User: The target is a DUF4280 domain-containing protein from Polyangiaceae, and the sequence shown may be just one domain of it.
Target sequence: MPCLVVHGARLRCSQGTSQATLTVLPSSEARGDEQPAATVMDHKPLLNVATFGMCQTQANPQVASATAAAQGVLTPMPCVPLVTAPWSPGASFVKVGQHAALTADSTCTCQWTGTVEVVDPGSVIEVE
Starting binder sequence: SGSFQVFRDRIVLIRDSGTRVVHYLNPDEVGVRREVVFRDDDGREIRLEYRYYNDKKGRRRMRVRRLN

A model of the two together, with the target as the first chain:
């Protein structure tokens, strides 16, 4: 039941306060559906993955510092979506270029342990 | 064997050689499971099942599954 993910998909982070939009950069190979299809490599901070508003975890050093300065009152700080590894899993047989296509079941993790998930893949094409 | 791209009206096999094989589908044929067969550079069959259906909101959706 996983749908292919396309440019404009909506994402959430488990530690963020708002959703973000996935950006898929154009390439000569990416013209499939009406929108460019995403791959597991579309995880680059502030290029593919926009911010999730404020970060709410003290695993984030900025949040930890701000919370300490507030005498232990949790103090969220702006999201920096530091995702260093590709999305996983990718589609089993569908690729865009040399990379597995991104599906609605795929996740990635930011450096501060937030889990990034797809909430609206933007397409109606299910692949299994 | 190659890689697939899936569009609302067609499936494309890009063989390892770079050759593209396109099968156009019938999106208007709702509720019917169909099989499409591709051959890779080595002549091996790759069998896909596809189906179109309308969801509860009336949106046309597509499902593709590899059979082998």
């Amino acid at each position: 039941m996983p749908c292919l993910v396309v440019h404009g998909a909506r994402l959430r982070c488990s530690q963020g306060t708002s959703q973000a939009t996935l950006t898929v950069l154009p390439s000569s190979e990416a013209r499939g559906d009406e929108q460019p299809a995403a791959t597991v490599m579309d995880h680059k901070p502030l290029l593919n993955v926009a911010t999730f508003g404020m970060c709410q975890t003290q695993a984030n050093p900025q949040v930890a510092s701000a919370t300490a300065a507030a005498q232990g009152v949790l103090t969220p700080m702006p999201c920096v979506p530091l995702v260093t590894a590709p999305w996983s899993p990718g589609a089993s047989f569908v690729k865009v270029g040399q990379h597995a296509a991104l599906t609605a079941d795929s996740t990635c993790t930011c450096q501060w342990t937030g889990t990034v998930e797809v909430v609206d893949p933007g397409s109606v094409i299910e692949v299994e | 064997s190659g890689s697939f791209q899936v569009f609302r009206d067609r499936i494309v096999l890009i063989r390892d050689s770079g050759t593209r094989v396109v099968h156009y589908l019938n999106p208007d044929e709702v509720g019917v499971r169909r099989e499409v067969v591709f051959r890779d550079d080595d002549g091996r069959e790759i069998r896909l099942e596809y189906r179109y259906y309308n969801d509860k909101k009336g949106r046309r959706r597509m499902r593709v599954r590899r059979l082998n």

Expert: Every structure and every effect discussed here is computed; no measured binding data stand behind any of it.

User: Take F4L/Q5E first. Both residues sit on the binder's first strand. F4 lies against the target's F93 and pairs backbone to backbone with K95, while Q5 only grazes E29 and K95. What happens?

Expert: The design is predicted to bind much worse than the parent sequence, which stays unchanged. The model no longer settles on a reliable placement for the binder, so there are no new contacts to read. The edits come together, and neither can be singled out as the cause.

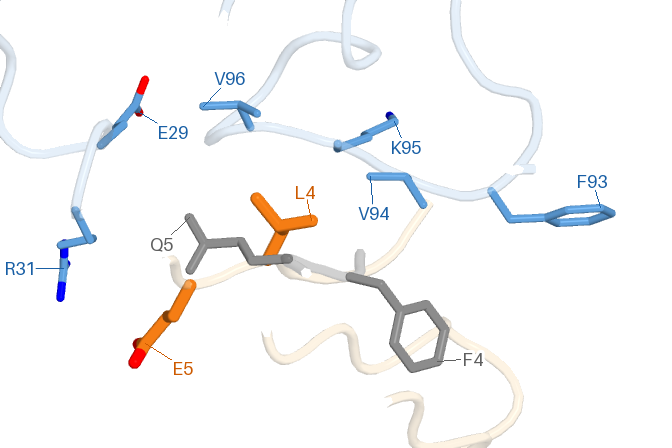
Close-up of F4L/Q5E, with the old side chains in gray, the new ones in orange and target residues including F93 and K95 in blue. In every panel, a dashed line is a polar contact in that particular model; the text counts only contacts that most of the models share.

User: What about Q5W/F7H/R60I? Q5 has those same light contacts, F7 leans on the target's R31, and R60, on the last strand, just reaches V124.

Expert: Little change is expected: this design should bind about as well as the parent sequence, which is kept. W5 now rests on the target's A30, H7 has only loose contact around E29, A30, R31 and I125, and I60 still just reaches V124. A plausible reading is that the tryptophan's new contact offsets what F7 gives up.

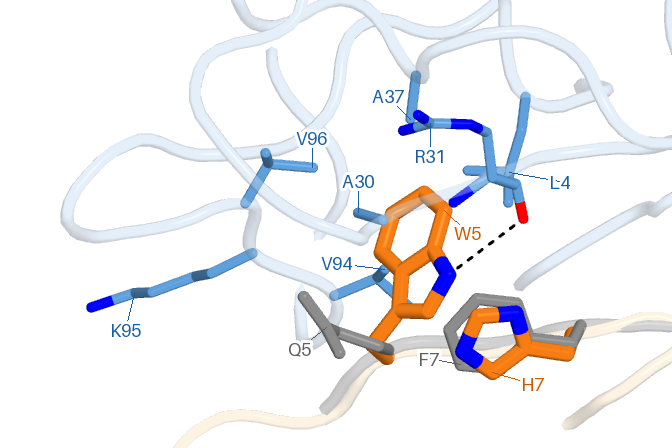
Close-up of Q5W/F7H, with target residues A30, R31 and K95 among those drawn.

User: Now V6T/F7I/R66Q. V6 sits against the target's I125, F7 against R31, and R66 on the last strand against F93.

Expert: This one is expected to hurt badly, so the parent sequence stands. Again the binder has no dependable position on the target, and the fate of each contact is unknown. V6T puts a polar group where a nonpolar side chain met I125, which may contribute, but three edits at once leave the blame unassigned.

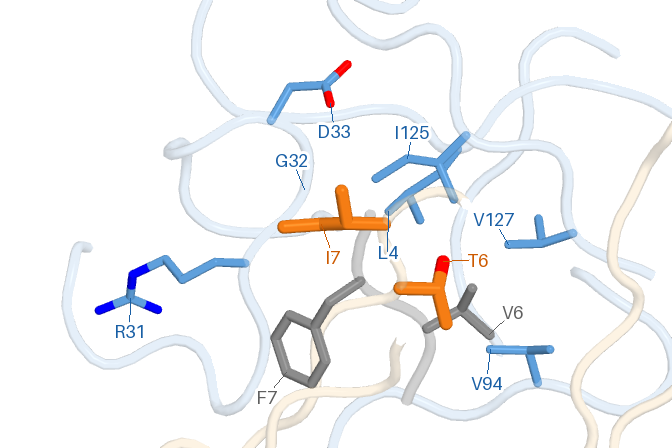
Close-up of V6T/F7I, with target residues R31, V94 and I125 among those drawn.

User: Suppose the edit is Q5E/Y24E instead. Q5 barely meets E29 and K95, and Y24, on the third strand, has no lasting contact with the target.

Expert: The pair is predicted to stabilize the complex, and both edits carry forward into the parent sequence. E5 now rests against the target's A30, E24 still makes no steady contact, and the backbone of F4 gains a pairing with F93. That extra backbone pairing may be part of the gain, though the two edits aren't separated.

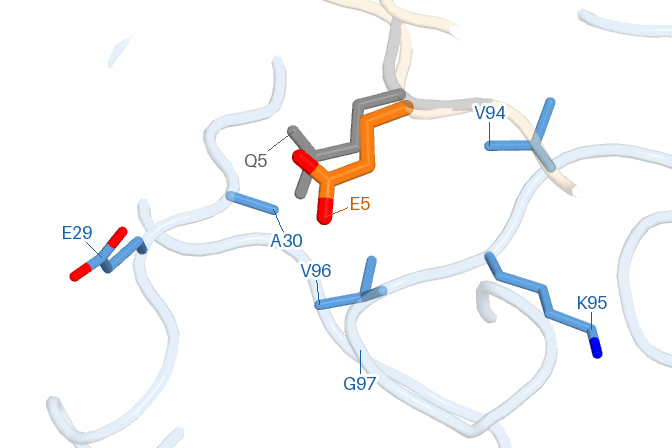
Close-up of Q5E, with target residues E29, A30 and K95 among those drawn.

User: Next is V32K, in a loop where V32 has no steady contact with the target.

Expert: No real difference is predicted, and the parent sequence stays as it is. K32 doesn't touch the target either. The likely reason is simply that this position lies outside the interface.

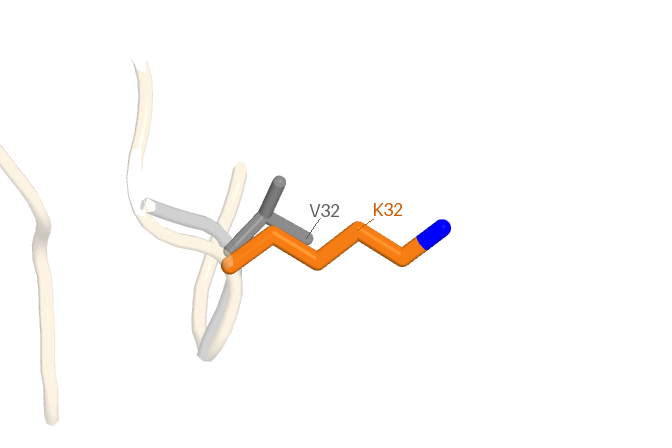
Close-up of V32K, where no target residue is near enough to be drawn.

User: And R65K? R65 is on the last strand, against the target's E128.

Expert: On its own, this edit is expected to help, so K65 joins the parent sequence. The lysine keeps the contact with E128, and it keeps the positive charge that suits an acidic neighbor. Elsewhere, R63 loses its contact with the target's M1. None of this explains why lysine should beat arginine.

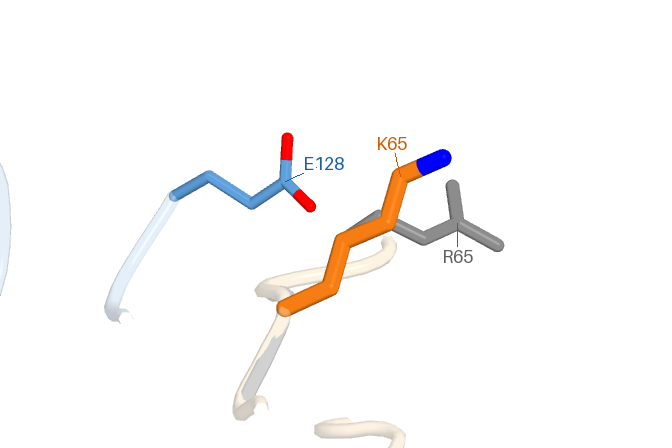
Close-up of R65K beside the target's E128.

User: One residue earlier on that strand is V64, which touches the target's F93 and pairs through its backbone with E126 and E128. What does V64R do?

Expert: It is predicted to destabilize the complex severely, and V64 is retained. The model finds no trustworthy arrangement with R64 in place. Since this is a single edit, the loss belongs to it: probably a long, charged side chain is a poor replacement for a compact, nonpolar one at this spot.

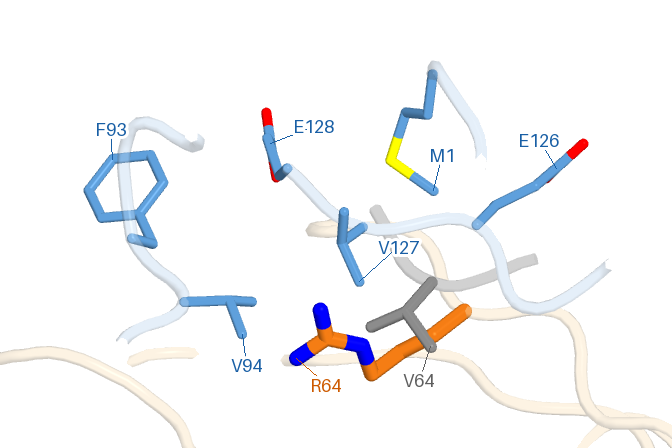
Close-up of V64R, with target residues F93, E126 and E128 among those drawn.

User: V6I looks gentler. In the parent sequence, V6 touches the target's V94, and its backbone makes an H-bond to R31.

Expert: Even so, the design is probably a weaker binder, by prediction, and isn't adopted. I6 still meets V94, but the H-bond to R31 is no longer seen, while the binder's R8 gains a salt bridge with the target's E34. The extra bulk of isoleucine may slightly disturb the strand, and the new salt bridge doesn't appear to make up for it.

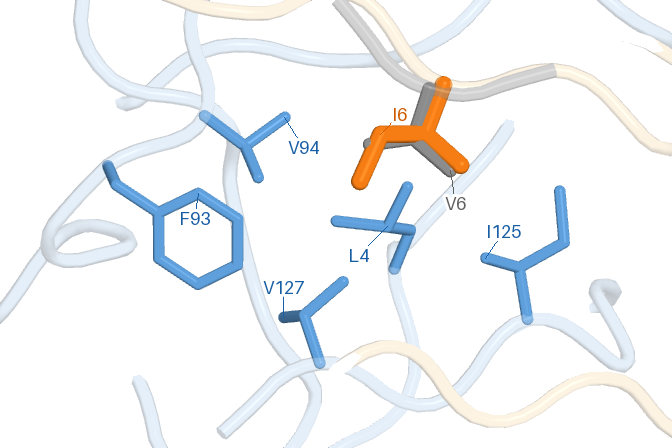
Close-up of V6I, with target residues V94 and I125 among those drawn.

User: How about R66A, which trims the arginine lying against the target's F93?

Expert: The predicted binding is essentially level with the parent sequence, which is kept. A66 still touches F93, and R8 again gains a salt bridge with E34. The arginine's length and charge seem to add little here.

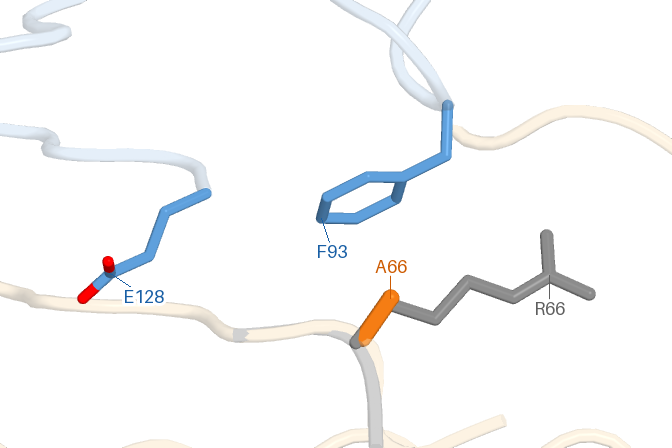
Close-up of R66A near the target's F93 and E128.

User: Now a triple edit, F4L/R61L/R63Q. F4 touches F93 and pairs backbone to backbone with F93 and K95. R61 lies against V124 and forms a salt bridge with E126. R63 contacts E126 and forms salt bridges with E126 and E128.

Expert: As a set, these edits are expected to give a stronger binder, and all three enter the parent sequence. L4 keeps only the backbone pairing with the target's K95. L61 lies against V124 and E126, and Q63 touches M1 and E126 and forms an H-bond with E126. The binder's Y53 also gains contact with E126. Perhaps a nonpolar L61 suits V124, and Q63's H-bond partly replaces the lost salt bridges, but no single edit earns the credit.

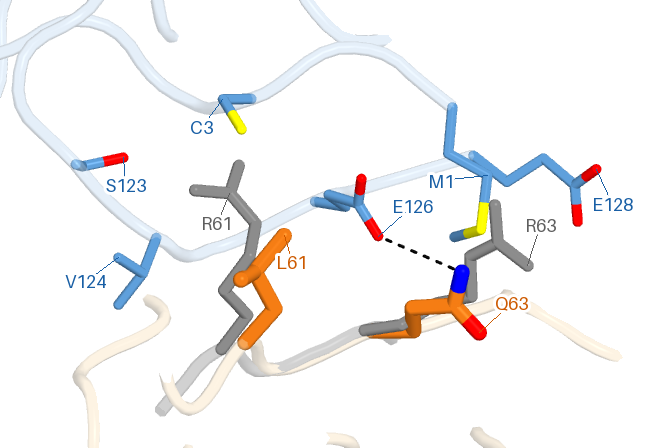
Close-up of R63Q/R61L, with target residues M1, V124 and E126 among those drawn.

User: With leucine now at position 4, try L4Y/R8K. L4 pairs through its backbone with the target's K95, and R8 has slight contact with D33, V124 and I125.

Expert: A much weaker binder is expected, so the parent sequence is unchanged. No reliable pose remains to show what Y4 or K8 would touch. R8K preserves the positive charge, which makes the bulkier Y4 the likelier problem, though the pairing leaves that unproven.

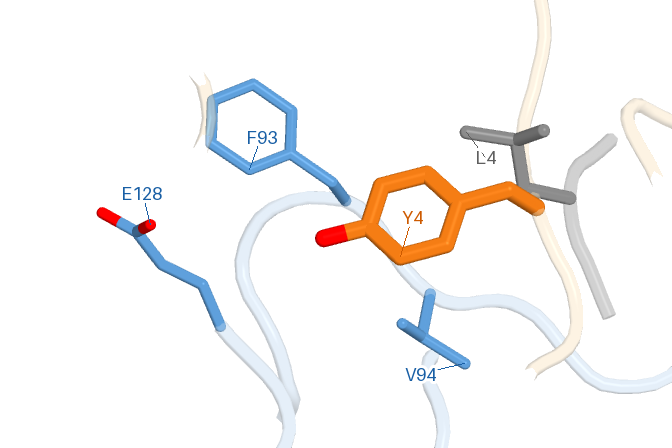
Close-up of L4Y, with target residues F93, V94 and E128 drawn.

User: E5Y/L61M comes next. E5 forms an H-bond to the backbone of the target's G97, and L61 lies against V124 and E126.

Expert: Predicted binding hardly moves, and neither edit is kept. Y5 trades the H-bond for contact with E29 and V96, while M61 holds on to both V124 and E126. Nearby, L4 gains F93, V6 gains I125 and F7 gains A30, but S3 loses K95. These gains and losses may roughly cancel, and methionine, like leucine, is nonpolar.

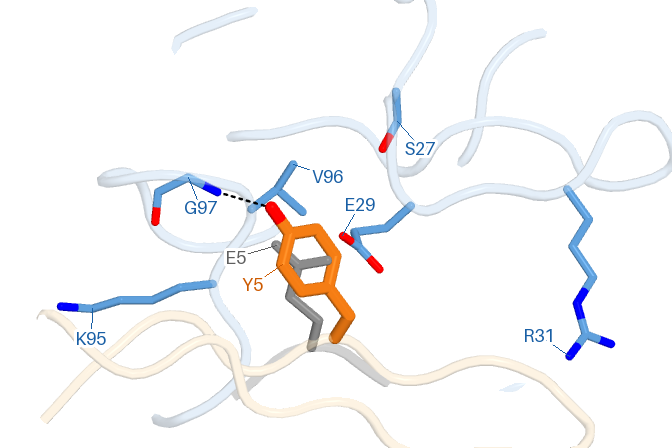
Close-up of E5Y, with target residues E29, V96 and G97 among those drawn.

User: What of R20Y/V64A? R20, on the third strand, forms a salt bridge with the target's E29, and V64 has the F93 contact and the backbone pairings with E126 and E128.

Expert: This design is predicted to bind far worse and is dropped. Its placement can't be trusted, so no new contacts can be given. Tyrosine can't supply the positive charge that R20 offers E29, and alanine is smaller than valine beside F93. Either change could be responsible.

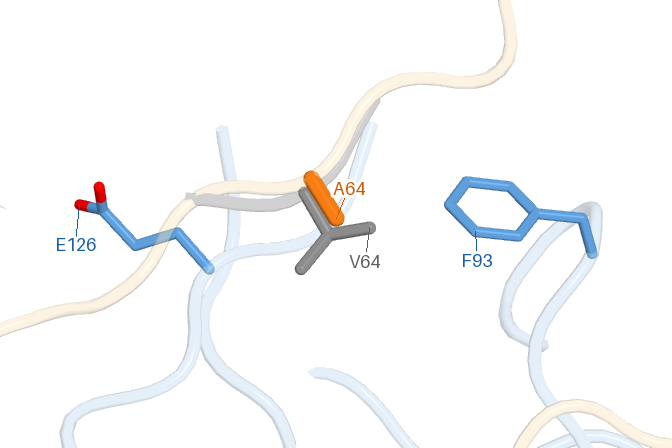
Close-up of V64A laid onto the earlier design's pose, with the target's F93 and E126 drawn.

User: Then L48F/M62V. L48, on the fifth strand, touches F93. M62, on the last, touches I125 and pairs backbone to backbone with V124 and E126.

Expert: It is expected to hurt a great deal, so the parent sequence keeps L48 and M62. The binder again lacks a dependable pose. All the side chains involved are nonpolar, so size and shape are likelier culprits than polarity, but which edit matters more is open.

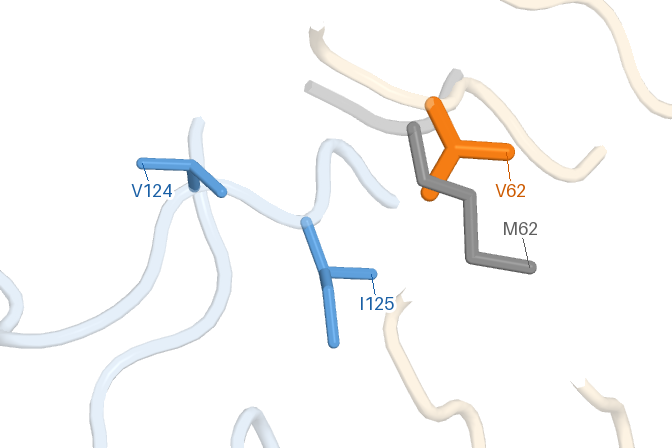
Close-up of M62V beside the target's V124 and I125.

User: Consider R59L/L61I, both on the last strand. R59 only skims V124, and L61 lies against V124 and E126.

Expert: The pair is predicted to destabilize the complex strongly, and it isn't carried forward. Here the model places the binder differently: L59 has no steady contact, and I61 pairs through its backbone with the target's R31 instead of resting on V124 and E126. Why two modest-looking edits should shift the whole binder isn't clear from the contacts.

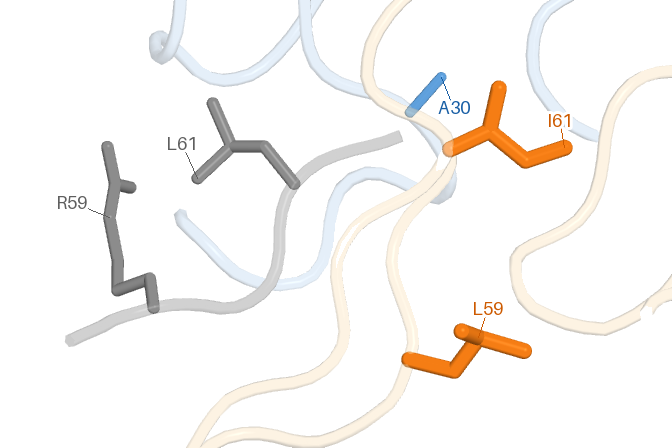
Close-up of L61I/R59L with the old binder laid onto the new pose, near the target's A30.

User: And S3N/M62Y? S3, near the start of the first strand, touches K95, and M62 has the contacts already described.

Expert: Much worse binding is expected, leaving the parent sequence in place. There is no credible pose to inspect. Tyrosine is bulkier and more polar than methionine, which may suit the space by I125 poorly, but S3N could also contribute.

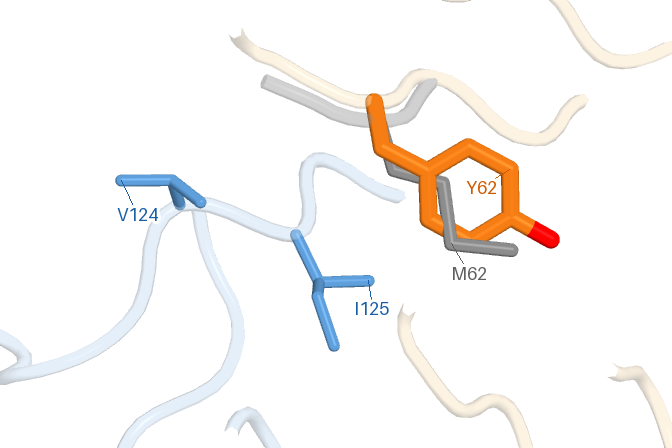
Close-up of M62Y beside the target's V124 and I125.

User: Y53H/R60G is another pair. Y53, on the fifth strand, contacts E126 and forms an H-bond with it, while R60 barely reaches V124.

Expert: The design is expected to be a far weaker binder, and both original residues stay. Its position on the target is too uncertain to say whether H53 keeps any link to E126. Losing tyrosine's larger aromatic ring may matter, as may glycine's flexibility within a strand.

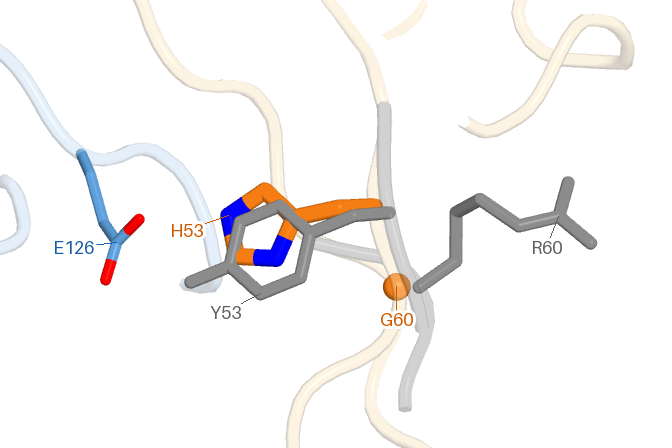
Close-up of Y53H/R60G laid onto the earlier design's pose, with the target's E126 drawn.

User: Last, F7K. F7 now has only slight contact with the target's E34 and I125.

Expert: It is predicted to bind about as well as the parent sequence, so F7 remains. K7 has the same slight contacts with E34 and I125. With so little contact to begin with, the side chain here probably has little influence.

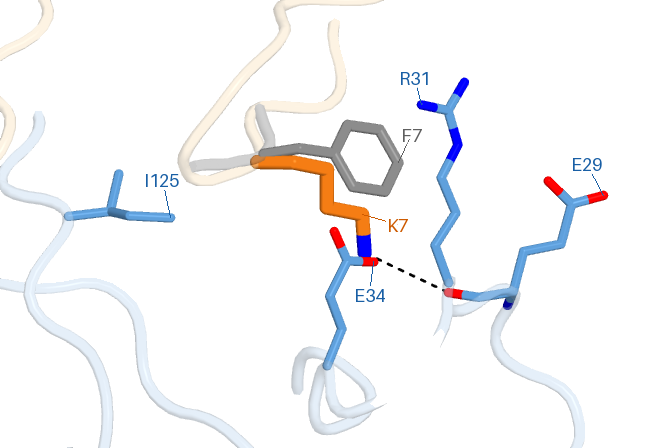
Close-up of F7K, with target residues E29, R31, E34 and I125 drawn.

User: Which design comes out best overall?

Expert: The one carrying F4L/Q5E/Y24E/R61L/R63Q/R65K, which is predicted to bind far better than the starting sequence.
Final binder sequence: SGSLEVFRDRIVLIRDSGTRVVHELNPDEVGVRREVVFRDDDGREIRLEYRYYNDKKGRRLMQVKRLN

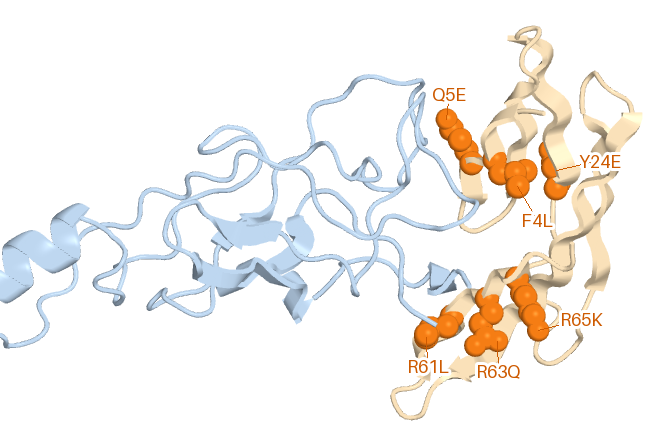
The whole final complex, with the target in pale blue, the binder in pale orange and the side chains that differ from the start as orange spheres.

User: So what does this target want from a binder?

Expert: The predictions favor a binder whose last strand pairs with the target's V124, E126 and E128, while its first strand pairs with K95. Along the last strand, position 64 wants a compact nonpolar residue: V64R alone is ruinous, and V64A fails alongside R20Y. Keeping M62 is the safest choice, since valine and tyrosine both appear in failed pairs. Position 61 accepts leucine or methionine against V124, whereas isoleucine appears in a pair that shifts the binder. Q63 can serve E126 without a charge, and K65 is favored next to E128.

On the first strand, valine is the best choice tried at position 6. Position 4 depends on context, as leucine appears in both a failed and a successful combination. Position 5 tolerates glutamate or a large aromatic residue. Keeping L48 by F93, Y53 by E126 and R20 by E29 is prudent, although each was changed only alongside another edit.

Positions 7, 32 and 66 look forgiving: F7K, V32K and R66A each change little. What to avoid is a charged side chain at position 64 and, more tentatively, swaps at 62. One loose end is the binder's D9, which lies near the target's E34 with the same negative charge, and no edit here tests it.